Engineer: The target is phosphoribosylglycinamide formyltransferase-1: MTNEQRAEALIQKYGFDFKKISKEEIRLLIKTEITHFQEGSSEYLRLLCGYLYCIGDISDVSLIERAKYDLNMDVGCMIDQEWIDSLKNGGIEDEYVRTRDEIIKSFIFYYKDFKAEDYEMYL

The starting binder is: MNPLRDLIEIIDAAESPDDLEARIAAYLDRVAESGPTPDELEEVARLVVLARGAFAGKLERDARR

The two are predicted to dock like this:
């Protein structure tokens, strides 16, 4: 299963009911992917870190930072600094940081029609 | 020095390809002033190439939204 297919499957499993998502499971998935990094991991890590952002536990800032900064350029570019800044500031608007509600809506909009085949078509 | 983190921060801050190149050039001047080893220079050079590719990919993803 490609990492894009794993991302699609996770979206199908959890959807966007963030209250029902086990943040402990998402944390484990992130740690596993960091240690077992492979082709396509950057897209999967983006989804996972975005889920932690949308759950909204500030204690997850350090794990999201680890994923963003400790792996490679692709992961670093895929994980949005705005998510980290928003968690730290309590979800308020700033010059380069949207409100928490705006960020969550954007995350949902990006992933609601996510299909692994759209990315494979351009390989 | 941590060039991977430094270049990720540069990618995040850059507003355009021209801005990216200006930020990379300034970064490379700072690296040169630090007295790097040949191995450190090779690593930075490799990461700069990767940073340009990652930035181009970021622009493509942003354009799709």
């Amino acid at each position: 299963m490609t990492n894009e297919q794993r991302a699609e499957a996770l979206i199908q499993k959890y959807g966007f009911d963030f209250k029902k998502i086990s943040k402990e499971e998402i944390r484990l998935l992130i740690k596993t992917e960091i240690t077992h990094f492979q082709e396509g991991s950057s897209e999967y890590l983006r989804l996972l870190c975005g889920y932690l952002y949308c759950i909204g536990d500030i204690s997850d800032v350090s794990l999201i930072e680890r994923a963003k900064y400790d792996l490679n350029m692709d992961v670093g570019c895929m994980i949005d600094q705005e998510w980290i800044d928003s968690l730290k500031n309590g979800g308020i608007e700033d010059e380069y940081v949207r409100t928490r509600d705006e960020i969550i809506k954007s995350f949902i909009f990006y992933y609601k029609d996510f299909k692994a085949e759209d990315y494979e078509m351009y390989l | 020095m941590n060039p991977l983190r430094d270049l990720i921060e540069i990618i995040d801050a850059a507003e355009s390809p021209d801005d990216l190149e200006a930020r990379i050039a300034a970064y490379l001047d700072r690296v040169a002033e630090s007295g790097p080893t040949p191995d450190e220079l090779e690593e930075v050079a490799r990461l700069v190439v990767l940073a340009r590719g990652a930035f181009a990919g970021k622009l493509e993803r942003d354009a799709r939204r």

Analyst: Every structure and binding outcome here is predicted from a model, not measured.

Engineer: True or false: the R61L variant and the starting design bind about equally.

Analyst: True, as predicted. In binder helix 3, Arg61 packs against target Met78. Leucine keeps that contact and adds target Tyr110, which binder Arg65 loses, perhaps an even trade. The start remains the working design.

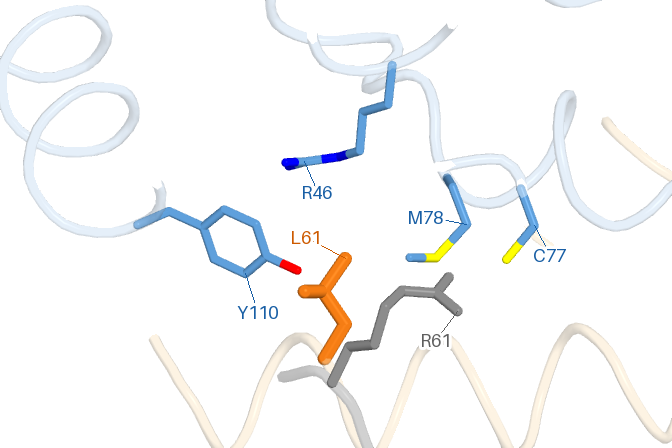
R61L, with the old side chain gray, the new one orange, and target Arg46, Cys77, Met78 and Tyr110 blue. These views use one predicted model apiece and draw its polar contacts as dashes; only those that persist from model to model count as bonds in the text.

Engineer: Suppose we swap in I8Q. Is that an upgrade?

Analyst: No, a predicted downgrade. Ile8, in binder helix 1, rests against target Tyr69 and Gly76. Glutamine yields no reliable pose, but its polar amide probably suits that patch poorly.

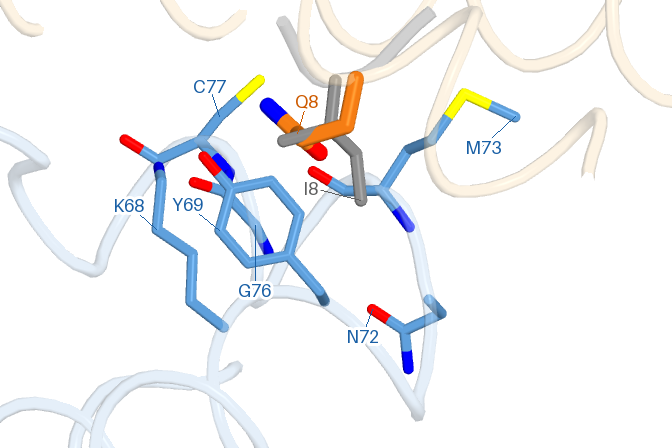
I8Q beside target Tyr69, Met73 and Gly76.

Engineer: Were the binder to carry E9I, how would it fare?

Analyst: Likely on par with the working design. Glutamate and isoleucine both lean on target Tyr69 from helix 1, suggesting the negative charge contributes little. Glu9 stays.

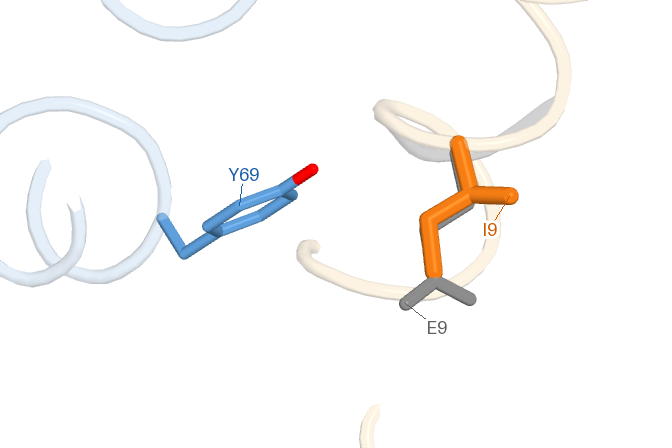
E9I beside target Tyr69.

Engineer: I8S leaves binding about the same. True or false?

Analyst: False; predicted binding is worse. Serine is small and polar, so it probably cannot cover target Tyr69 and Gly76 as isoleucine does, though its placement is uncertain.

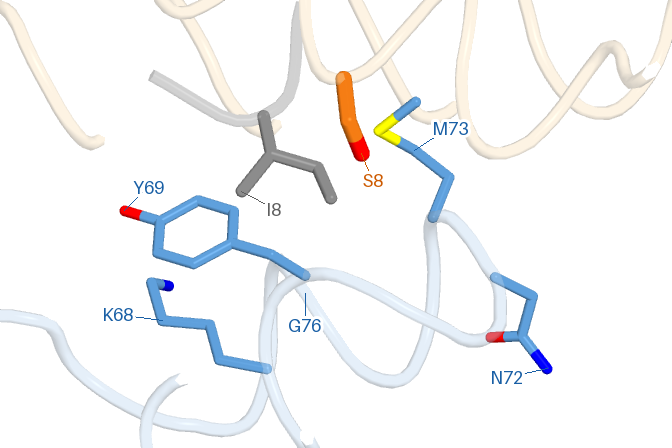
I8S beside target Tyr69, Met73 and Gly76.

Engineer: Would R5L be an upgrade?

Analyst: No, it is modelled as a downgrade. Arg5 in binder helix 1 lies against target Tyr69, and the leucine variant cannot be placed confidently. Arginine's reach and flat, charged tip may suit the aromatic ring better.

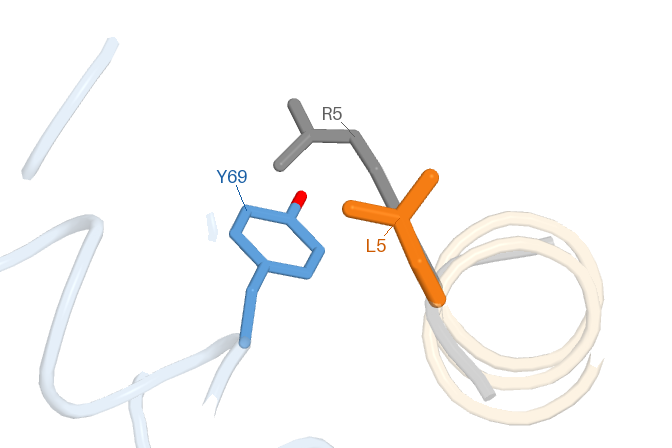
R5L beside target Tyr69.

Engineer: How would the binder fare with A56P?

Analyst: It is predicted to do better, and becomes the working design. Neither residue at this helix 3 position steadily touches the target. Elsewhere, binder Arg65 gains a salt bridge to target Glu82 and leaves target Tyr110 and the like-charged Arg46, while binder Ala54 loses target Met73. Proline can bend a helix, so the benefit may come from repositioning its end.

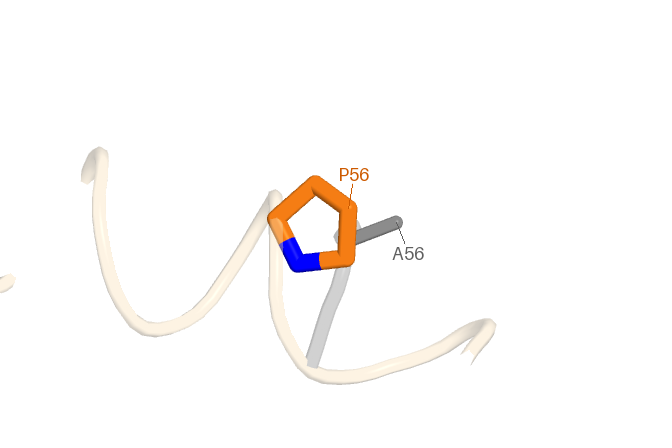
A56P, with no target residue close enough to draw.

Engineer: True or false: L4P binds about as well as this new working design.

Analyst: False; it is predicted to bind far worse. Leu4, early in binder helix 1, sits against target Asn72 and Met73. No dependable pose emerges with proline, which probably lacks the reach to replace that packing.

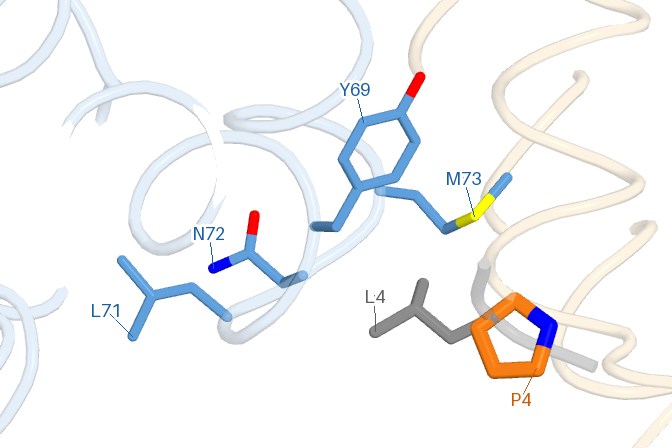
L4P beside target Tyr69, Leu71, Asn72 and Met73.

Engineer: Suppose I11V goes in. An upgrade?

Analyst: Yes, a large predicted upgrade, and it carries forward. In binder helix 1, Ile11 touches target Met73 and Cys77. Valine, one carbon smaller, keeps only Cys77, while binder Ile8 picks up Met73. The trim may let the helix settle more snugly.

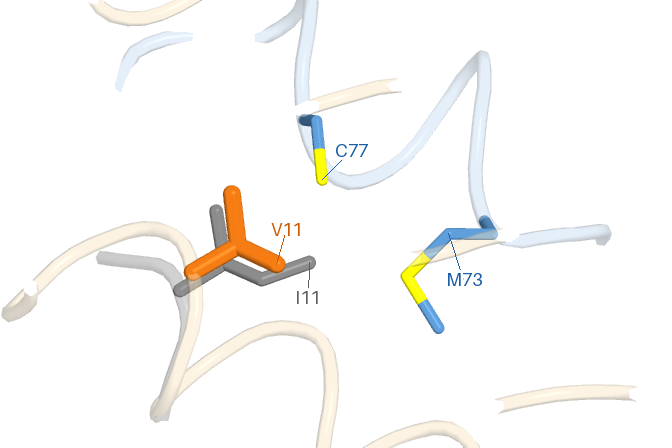
I11V beside target Met73 and Cys77.

Engineer: Were the binder also to carry L50F, how would it do?

Analyst: Far worse, by prediction. Both side chains meet target Met73 from helix 3, and binder Ile8 even gains target Lys68. The contacts don't explain the drop, though the rigid ring may fit poorly.

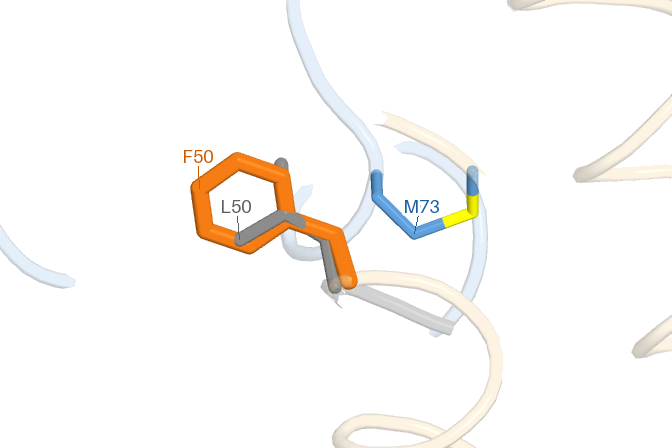
L50F beside target Met73.

Engineer: R61F and the working design bind about equally. True or false?

Analyst: False; modelled binding is far worse. Binder Arg61 now hydrogen-bonds to the backbone of target Cys77 and touches Met78, despite the target's positive Arg46 nearby. Phenylalanine contacts target Arg46, Met78 and Tyr110 but cannot make that bond. Binder Lys58 gains target Cys77, while binder Leu47, Ala54 and Arg65 lose target Met73, Cys77 and Arg98, respectively. The lost bond may matter: the starting design, which tolerates leucine here, lacks it.

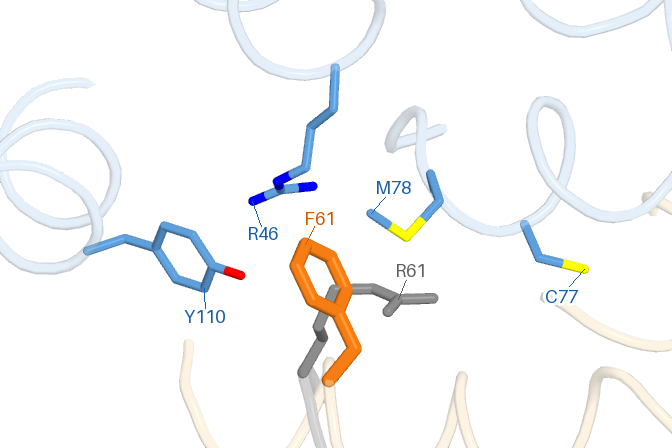
R61F beside target Arg46, Cys77, Met78 and Tyr110.

Engineer: Would swapping in L4A improve binding?

Analyst: No, a large downgrade is expected. The pose is uncertain, but alanine's methyl group probably cannot span target Asn72 and Met73. As with proline, losing leucine's bulk looks costly.

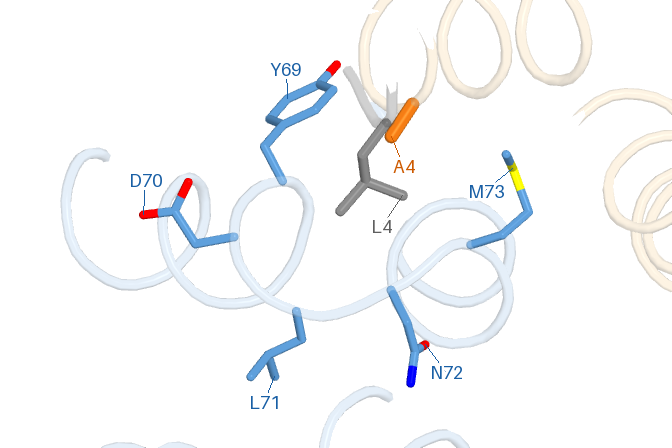
L4A beside target Tyr69, Asn72 and Met73.

Engineer: How would an R61G variant compare?

Analyst: Likely far worse than the working design. Glycine makes no lasting target contact, giving up both the bond to target Cys77 and the packing against Met78. Its flexibility may also loosen helix 3.

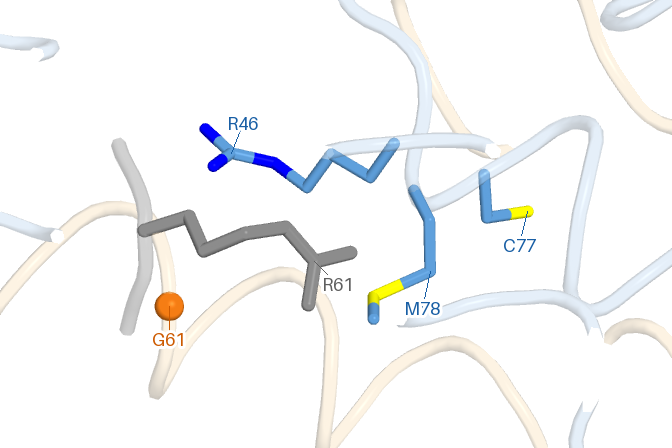
R61G beside target Arg46, Cys77 and Met78.

Engineer: True or false: L7E makes little difference.

Analyst: False; computed binding is far worse. Leu7 in binder helix 1 only grazes target Met73, and the variant has no trustworthy pose, so contacts explain little. A charge may be unwelcome beside that greasy patch, or leucine may support the binder's fold.

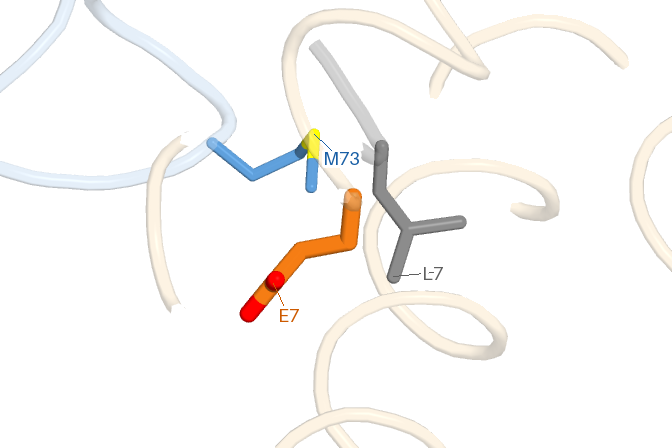
L7E laid onto the earlier design's pose, beside target Met73.

Engineer: Suppose the mutation is I8L. Is that an upgrade?

Analyst: No, a steep predicted downgrade. Leucine keeps isoleucine's contacts with target Tyr69, Met73 and Gly76 and adds Cys77, while binder Asp62 comes near target Asp80, a possible repulsion. Taken with glutamine and serine, this suggests the site needs isoleucine's particular branching as well as its hydrophobicity.

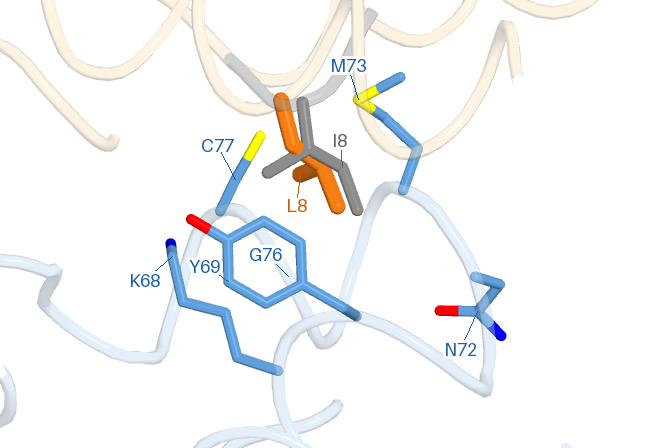
I8L beside target Tyr69, Met73, Gly76 and Cys77.

Engineer: Were the binder to carry A54L, how would it fare?

Analyst: Worse, in the model. Ala54 in binder helix 3 touches target Cys77, and leucine extends to Met73 and Asp74 too. Binder Leu7 gains target Met73 and binder Ile8 gains target Lys68, but binder Ala51 loses Met73. The extra bulk may disturb a close fit.

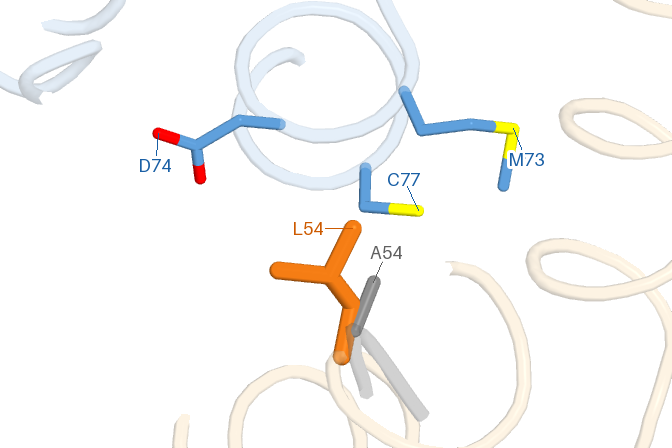
A54L beside target Met73, Asp74 and Cys77.

Engineer: E9R binds about as well as the working design. True or false?

Analyst: False; it is predicted to bind better, and is kept. Binder Glu9 now just brushes target Tyr69, whereas arginine packs against and hydrogen-bonds to target Tyr69 and Gln81. Since isoleucine changes little in the starting design, these bonds probably matter more than removing the acid.

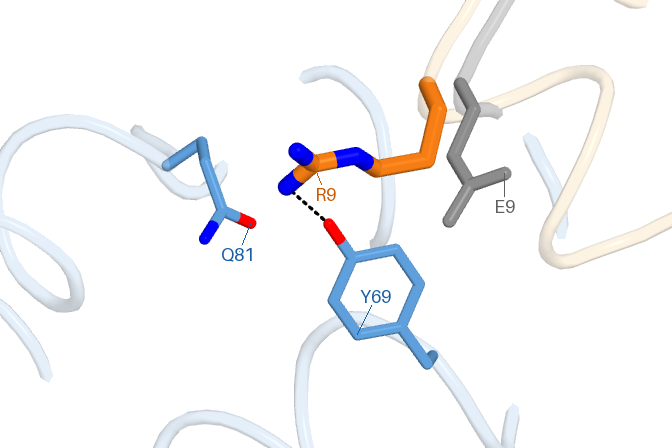
E9R beside target Tyr69 and Gln81.

Engineer: Would adding R65L be an upgrade?

Analyst: No, a computed downgrade. Arg65, in the binder's terminal loop, lies against target Arg98 despite their like charges. Leucine touches target Ser106 instead and hydrogen-bonds to Arg98 through its own backbone. Relieving the repulsion apparently does not repay the lost packing.

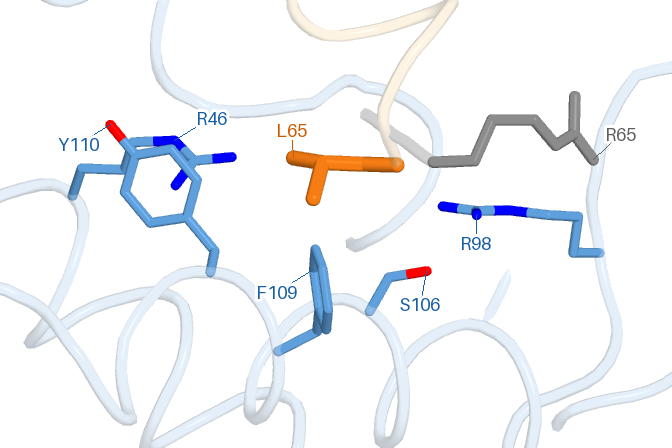
R65L beside target Arg98, Ser106 and Tyr110.

Engineer: Which design is best overall?

Analyst: The one carrying E9R, I11V and A56P, predicted to bind far better than the start: MNPLRDLIRIVDAAESPDDLEARIAAYLDRVAESGPTPDELEEVARLVVLARGAFPGKLERDARR

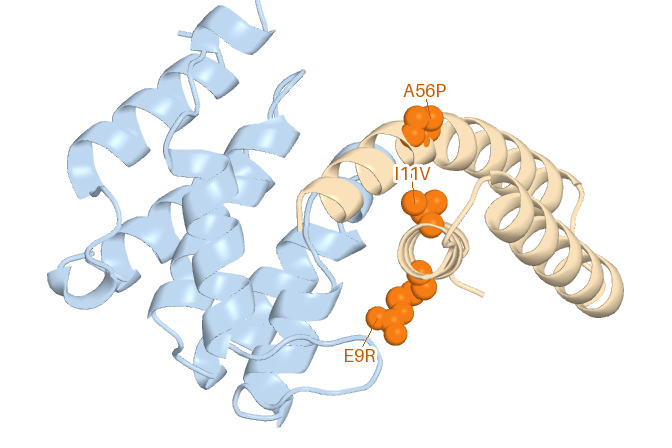
The final complex, with the target pale blue, the binder pale orange, and the E9R, I11V and A56P side chains as orange spheres.

Engineer: What does this target want from a binder?

Analyst: The predictions favor closely fitted nonpolar side chains around target Tyr69, Met73, Gly76 and Cys77. The binder supplies Leu4, Ile8 and Val11 from helix 1, and Leu47, Leu50 and the small Ala51 and Ala54 from helix 3, with Pro56 apparently helping indirectly.

Around that patch, they favor long polar side chains: binder Arg5 on target Tyr69, Arg9 bonding to target Tyr69 and Gln81, Arg61 bonding to the target's Cys77 backbone, and Arg65 against target Arg98. Binder Asp12 also forms a salt bridge with target Lys68, though no variant tests it.

On the binder, they argue against shrinking Leu4, putting an acid at position 7, replacing Ile8, enlarging positions 50 and 54, or giving up those arginines. Fit appears to matter more than added contact.